Nanobody substitutions against a staphylococcal LSM domain protein

The target is the LSM domain protein from Staphylococcus marylandisciuri.

Target sequence: MSFKLWEFEYKQVEMRLDNGKILKGTAFDFDDKEDNDSGYDSISIKTAGGTFDIDENRIVSIKEIK

Starting nanobody, numbered sequentially along the chain: QVQLQESGGGLVQPGGSLRLSCAASGSISSRNYMGWYRQAPGKQREPVAISLSGGRTRYAEPVKGRFTISRDNAQNKVYLQMNSLKPEDTAVYYCWLKYARSSYASWGQGTQVTVSS

The two are predicted to dock like this:
């Protein structure tokens, strides 16, 4: 599944991961797949529980909230 | 820290054009992402156009075909050519710079673009 992750940068998002976790927070730090060793686009999310760097292949869904 | 200064904003009629410039206070390279975000009153800041490492570009759908981002790494500048402007393009436009694979980003102070009759 392909997302336009860069369009979520600096927005509040809800992100569902392939392990069932749901993250809510501020998206930031988009990195293009050609700059990542994983070969996937990536984006970070700053939540109340910490900051997480997420490759696109782990994302089941992402949406802007409010 | 790299400081960014925008210029080129202003008042323009619908259908008109503007060219925004952004000067960086330090060296920039092909490894930097640079770009433009905008914020209209009451809305979240949103991406407009970004230049990725190696010169690849991305455009937000509302501006595709109308806006063009370009950069001059030798002069530490990035530009946004805005054509066929619409009232919906009215916003403060921010220059933005980030190193690839880094969480640090720099922002300019913003330049107002107003599209109105």
């Amino acid at each position: 599944m392909s997302f336009k992750l860069w369009e979520f940068e600096y927005k509040q998002v809800e992100m569902r991961l392939d392990n069932g976790k749901i993250l809510k927070g501020t998206a930031f730090d988009f990195d293009d797949k050609e700059d990542n060793d994983s070969g996937y686009d990536s984006i970070s999310i700053k939540t109340a529980g910490g900051t997480f760097d997420i490759d696109e292949n782990r994302i089941v869904s992402i949406k802007e909230i409010k | 820290q790299v400081q960014l200064q925008e210029s080129g904003g202003g008042l323009v009629q619908p259908g008109g054009s503007l060219r925004l410039s952004c000067a960086a206070s330090g060296s920039i390279s092909s490894r930097n992402y640079m770009g433009w975000y905008r914020q209209a009153p009451g809305k979240q800041r949103e991406p407009v156009a970004i230049s990725l490492s190696g010169g690849r570009t991305r455009y937000a759908e509302p501006v595709k075909g109308r806006f063009t981002i370009s950069r001059d790494n030798a002069q530490n500048k990035v530009y946004l050519q805005m054509n066929s402007l619409k009232p919906e393009d009215t916003a403060v436009y921010y220059c933005w710079l980030k190193y690839a694979r880094s969480s640090y980003a720099s922002w300019g102070q913003g330049t107002q673009v107003t599209v109105s009759s």

All structures and binding changes here are computed predictions, unconfirmed by measurement.

1. The first round combines Y33H in CDR1 with R56Y in CDR2. Y33 lies against target F30, D31 and D35 and hydrogen-bonds to D35 and the D32 backbone, while R56 forms salt bridges with target D32, E34 and D35. What follows for predicted binding is impairment. The variant cannot be placed reliably, perhaps because both original side chains suit this acidic stretch.

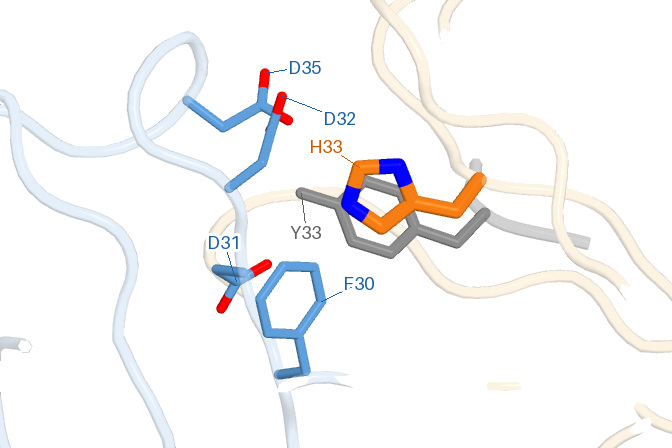
Y33H near target F30, D31, D32 and D35, with the old side chain gray, the new one orange and target residues blue. Only one of the repeated predictions is pictured each time, with dashes for its possible hydrogen bonds; only those that persist from model to model count as bonds in the text.

2. L52V shortens a CDR2 residue resting on target D32, and S103N replaces a CDR3 serine that grazes target F28 and D29. Versus the running best, the variant is probably an equally good binder. V52 keeps its contact and N103 sits closer to its neighbours, to no evident benefit, so the starting design stays.

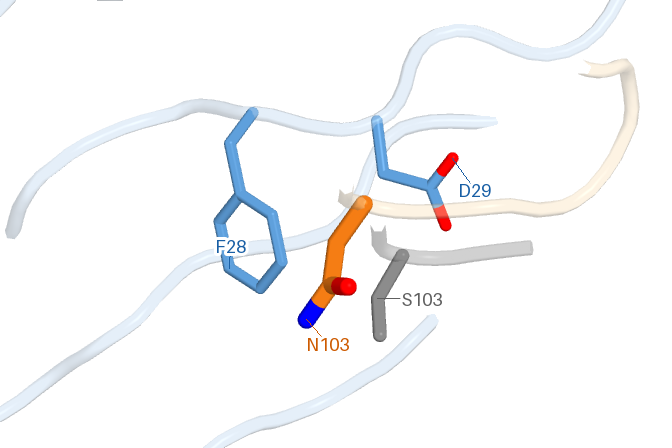
S103N beside target F28 and D29.

3. L52F enlarges the residue on target D32, and S53G removes a hydroxyl bonded to target D35. The likely effect is that binding gets neither stronger nor weaker. F52 also reaches target F30, which may offset the lost hydrogen bond. Neither substitution is kept.

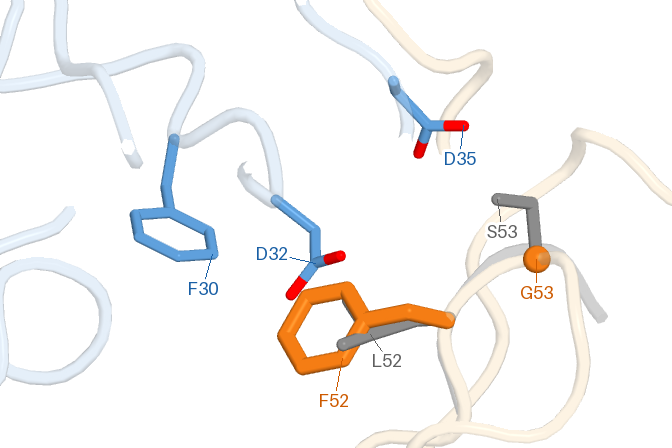
L52F and S53G with target F30, D32 and D35.

4. Y59Q replaces a CDR2 tyrosine that only brushes target W6. Compared with the running best, it produces tighter predicted binding and is carried forward. Q59 itself makes little contact, but binder Y37 gains a hydrogen bond to target W6 and binder A60 meets target E7. Removing the ring may let the framework settle against this helical turn.

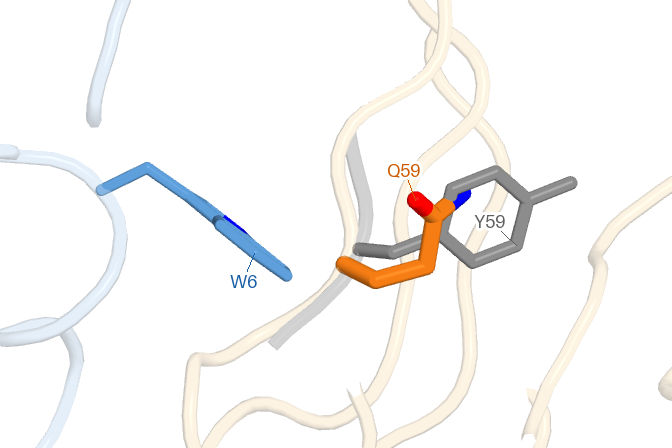
Y59Q near target W6.

5. Y33A strips away the ring that engages target F30, D31, D32 and D35, and R101K changes a CDR3 residue whose backbone bonds to target D31. Predicted binding is severely impaired, and no dependable complex emerges. Losing the tyrosine's contacts is a plausible cause, though R101K may contribute.

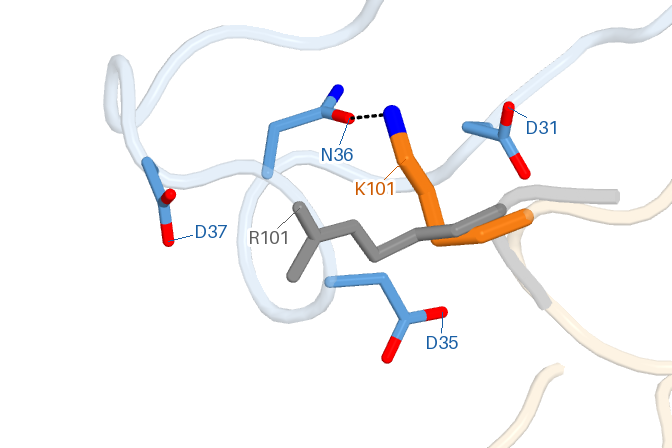
R101K with target D31, D35, N36 and D37.

6. L52W puts an indole beside target D32, and K98A removes a CDR3 lysine that pairs with target D29 and D31 and bonds to the F30 backbone. The variant is probably a much weaker binder. Its placement is uncertain, and either crowding or the missing charge could be responsible.

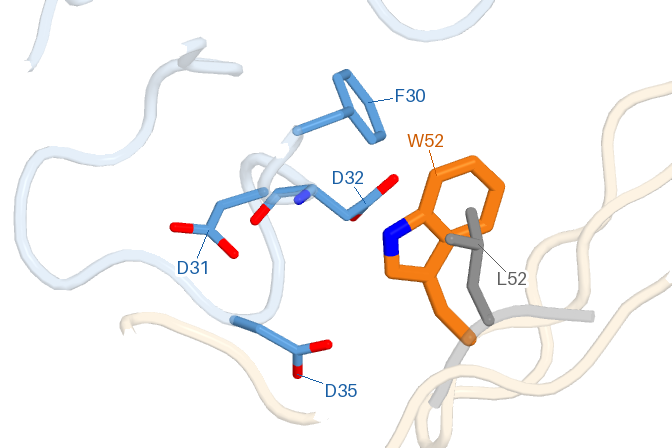
L52W with target F30, D31, D32 and D35.

7. S53K and A100K put lysines near target D35, which hydrogen-bonds to S53 and touches A100 in CDR3. Binding likely gets weaker. K100 forms a salt bridge with D35, but K53 loses the serine's bond and binder Y33 no longer lies against that aspartate. The added charge apparently fails to pay for the disturbance.

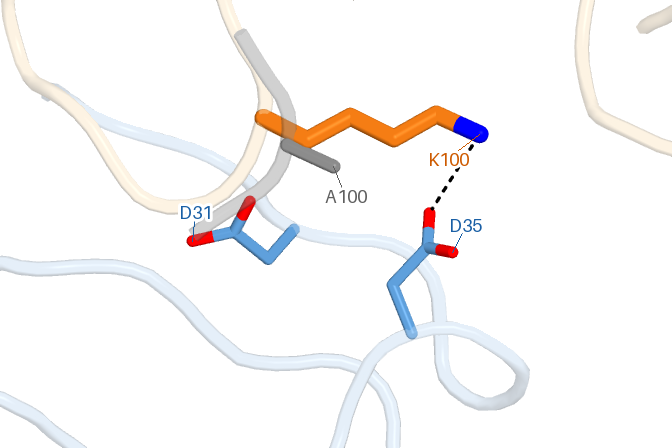
A100K with target D31 and D35.

8. A100K is now made alone, replacing the methyl group that rests on target D35. It produces looser predicted binding. The salt bridge forms again, but binder Y37, A60 and E61 lose contacts with target W6 and E7. The long side chain may shift the whole nanobody, so a new ion pair need not be a net gain.

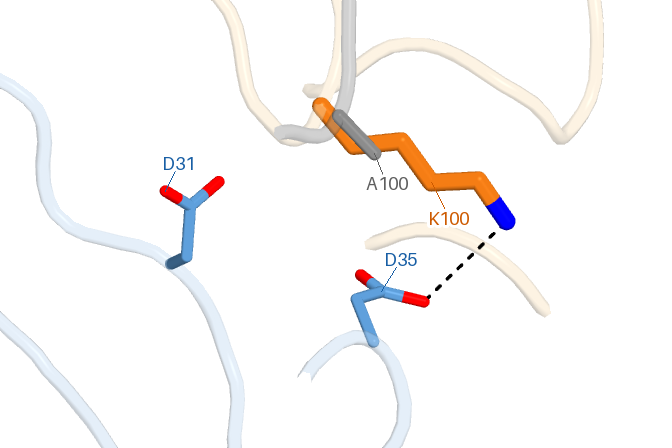
A100K beside target D31 and D35.

9. G54D changes a CDR2 glycine with no persistent target contact, and S103A a serine that skims target D29. What follows for predicted binding is enhancement, and both join the running best. Neither new residue touches much, but binder R31 gains a salt bridge to target D35 and binder K98 lies against D29. The benefit may be indirect and cannot be assigned to either substitution.

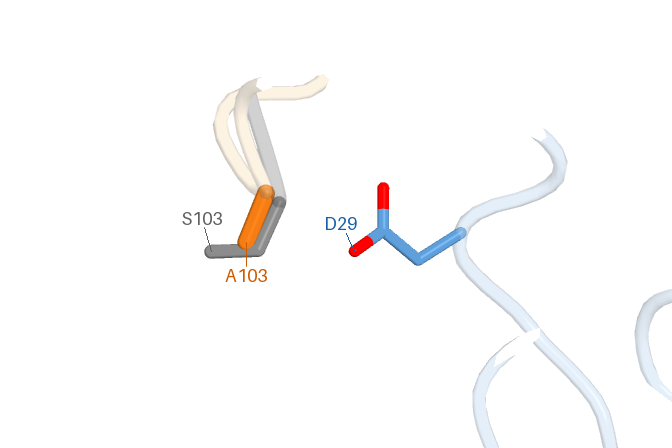
S103A near target D29.

10. K98N removes the charge paired with target D29 and D31, while R101K shortens the arginine that now lies on target D35 and pairs with D37. The variant is probably a far weaker binder, and its position is unresolved. CDR3 seems to need its basic contacts, although each substitution's share is unknown.

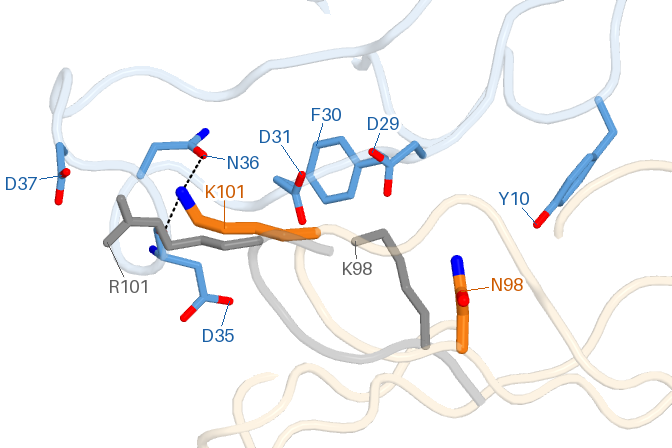
R101K and K98N with target Y10, D29, F30, D31, D35, N36 and D37.

11. I50W enlarges the CDR2 isoleucine that sits against target W6. Binding likely gets much weaker. W50 reaches target W6, E9 and F30, but binder Y37 loses its hydrogen bond to W6, and binder Q44 its bonds to target Q12 and E64. The indole may wedge the framework away.

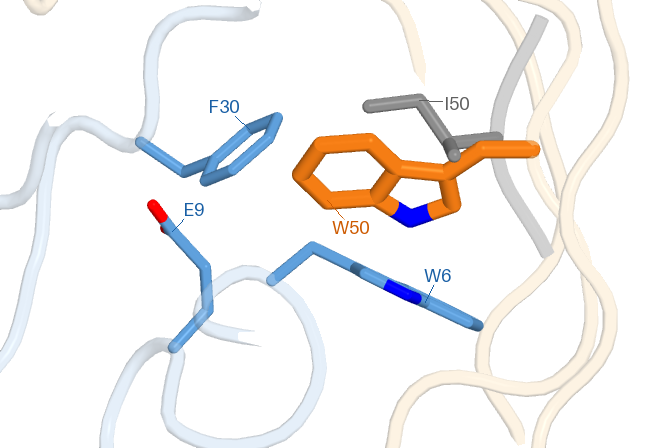
I50W with target W6, E9 and F30.

12. I50T makes the residue on target W6 smaller and polar, and D54A removes a carboxylate at the fringe of target E34. Together they produce far looser predicted binding. T50 hardly reaches W6, and binder Y37 again loses its bond there. Position 50 seems to need a close hydrophobic fit, though D54A may share the blame.

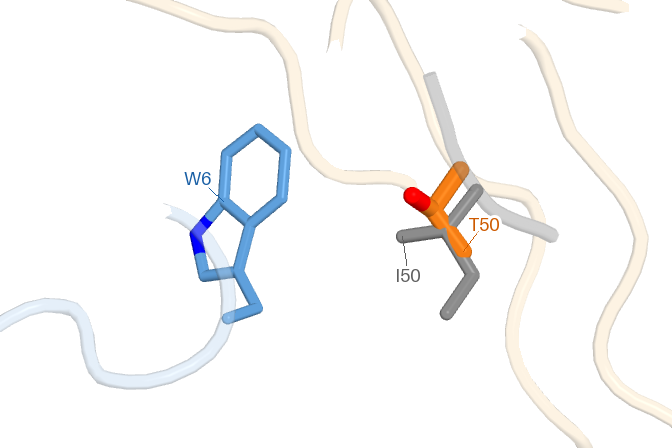
I50T beside target W6.

13. A100D and S102E add acids to CDR3, where A100 touches target D35 and S102 lightly contacts target D29 and D31. The predicted result is impaired binding. D100 sits close to D35, and binder R101 stops lying against that residue. Repulsion from the acidic loop is a likely reason.

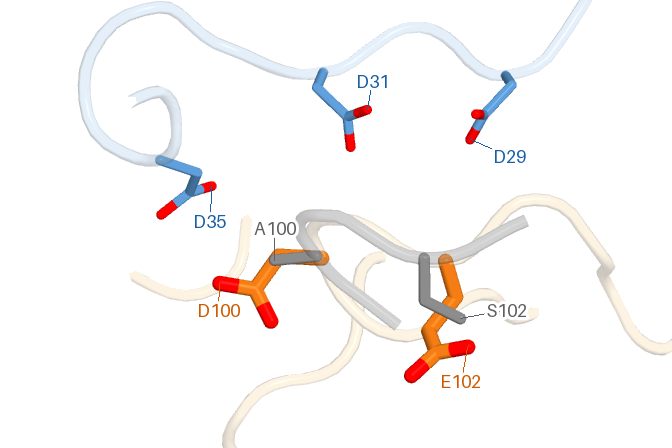
A100D and S102E with target D29, D31 and D35.

14. R31S removes the CDR1 salt bridge to target D35, and Q59R changes the glutamine at the edge of target W6 and E7. Versus the running best, this is probably a much weaker binder. S31 only grazes D35 and R59 adds no firm contact. The lost ion pair may matter, but the contacts do not fully explain so large a drop.

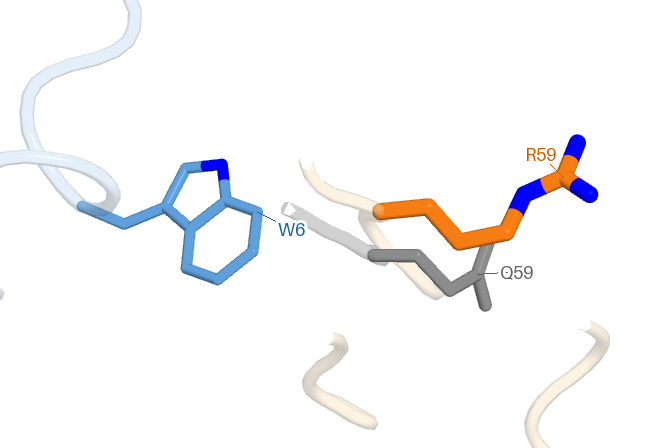
Q59R near target W6.

15. L52Y replaces the leucine on target D32. Binding likely gets much weaker. Y52 touches target F30 and D32, as phenylalanine did, but binder R58 loses its salt bridge to D32 and framework hydrogen bonds disappear. Bulk alone is an incomplete explanation: the hydroxyl may fit poorly, or S53G may have made room for the earlier ring.

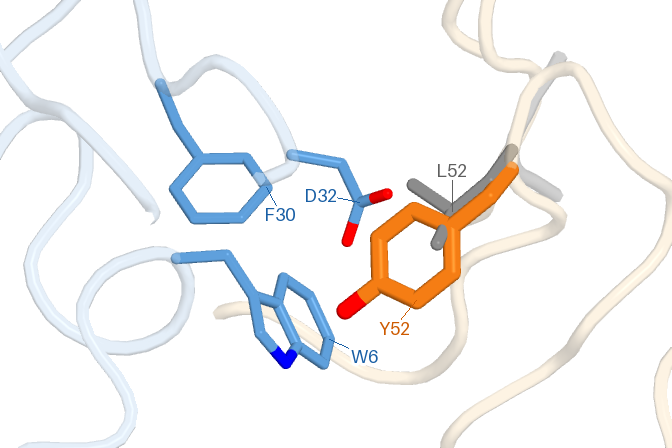
L52Y with target W6, F30 and D32.

16. R58K changes a CDR2 arginine that lies on target W6, pairs with D32 and D41, and sits near the like-charged target K33. A100P changes the alanine on target D35. The pair produces tighter predicted binding and is carried forward. K58 gives up the salt bridges but avoids K33 and lies against W6 and F30, while P100 keeps the D35 contact. Better aromatic contact or a stiffer CDR3 could each explain the gain.

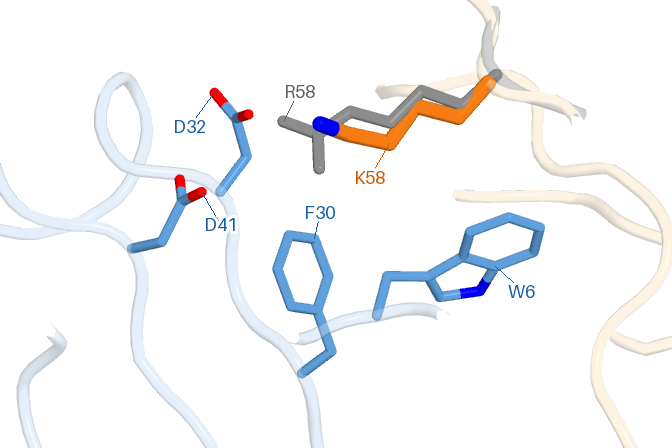
R58K with target W6, F30, D32 and D41.

17. R31S removes the salt bridge to target D35, this time alongside A103F, which enlarges a residue just brushing target F28 and D29. Predicted binding is impaired. S31 loses touch with the target, and F103 rests on D29, seemingly a poor trade for an ion pair.

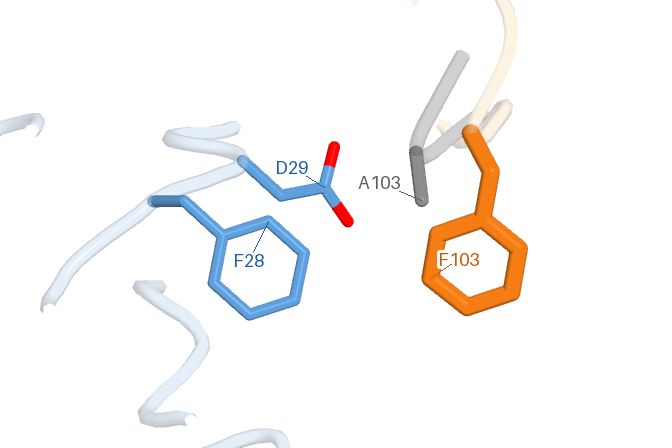
A103F beside target F28 and D29.

18. Q59L changes the glutamine bordering target W6 and E7, and R101Y replaces the arginine that contacts target D31 and D35 and pairs with D37. The variant is probably a far weaker binder. L59 remains peripheral, while Y101 bonds to the target backbone at D35 and N36 but loses the salt bridge. That charge may be important, though Q59L could also contribute.

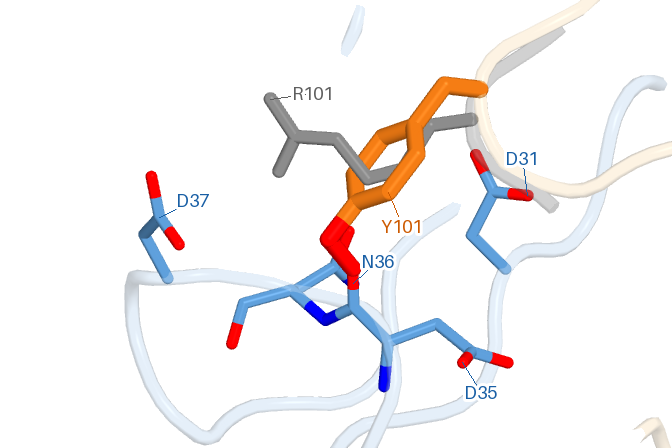
R101Y with target D31, D35, N36 and D37.

19. I50Y puts a phenol in place of the isoleucine against target W6. Binding likely gets much weaker, and the model finds no reliable arrangement. As with tryptophan, the ring is probably too large for this site.

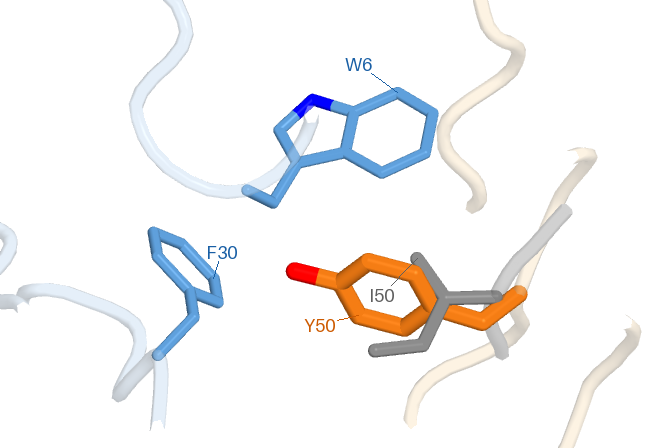
I50Y with target W6 and F30.

The overall best design comes from round 16 and carries G54D, R58K, Y59Q, A100P and S103A. It is predicted to bind far better than the starting nanobody, with a confidently modelled interface.

Final sequence: QVQLQESGGGLVQPGGSLRLSCAASGSISSRNYMGWYRQAPGKQREPVAISLSDGRTKQAEPVKGRFTISRDNAQNKVYLQMNSLKPEDTAVYYCWLKYPRSAYASWGQGTQVTVSS

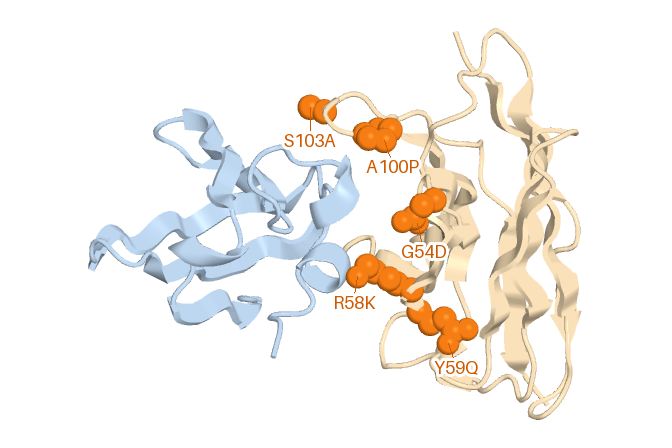
The final complex, with the target pale blue, the binder pale orange and side chains that differ from the start as orange spheres.

The predictions favor a binder that covers both the aromatic patch around target W6 and Y10 and the acidic stretch from D29 to D37. At the patch they favor a medium-sized hydrophobic side chain at binder position 50, where isoleucine outperforms everything tried, and glutamine over tyrosine at 59. Binder K58 lies alongside, and the unvaried Y37, P47, W96 and W107 complete that surface.

Along the acidic stretch, the predictions favor keeping the binder's hydrogen-bonding Y33 and basic R31, R56, K98 and R101, although each was changed only in combination. Binder position 100 does best with a compact, uncharged residue, and 52 is safest as leucine, with valine and phenylalanine tolerated in the pairings tried. They disfavor aromatic rings at 50, tyrosine at 52, lysine at 100 and added acids in CDR3. Above all, they disfavor new local contacts that come at the cost of the framework's fit around target W6.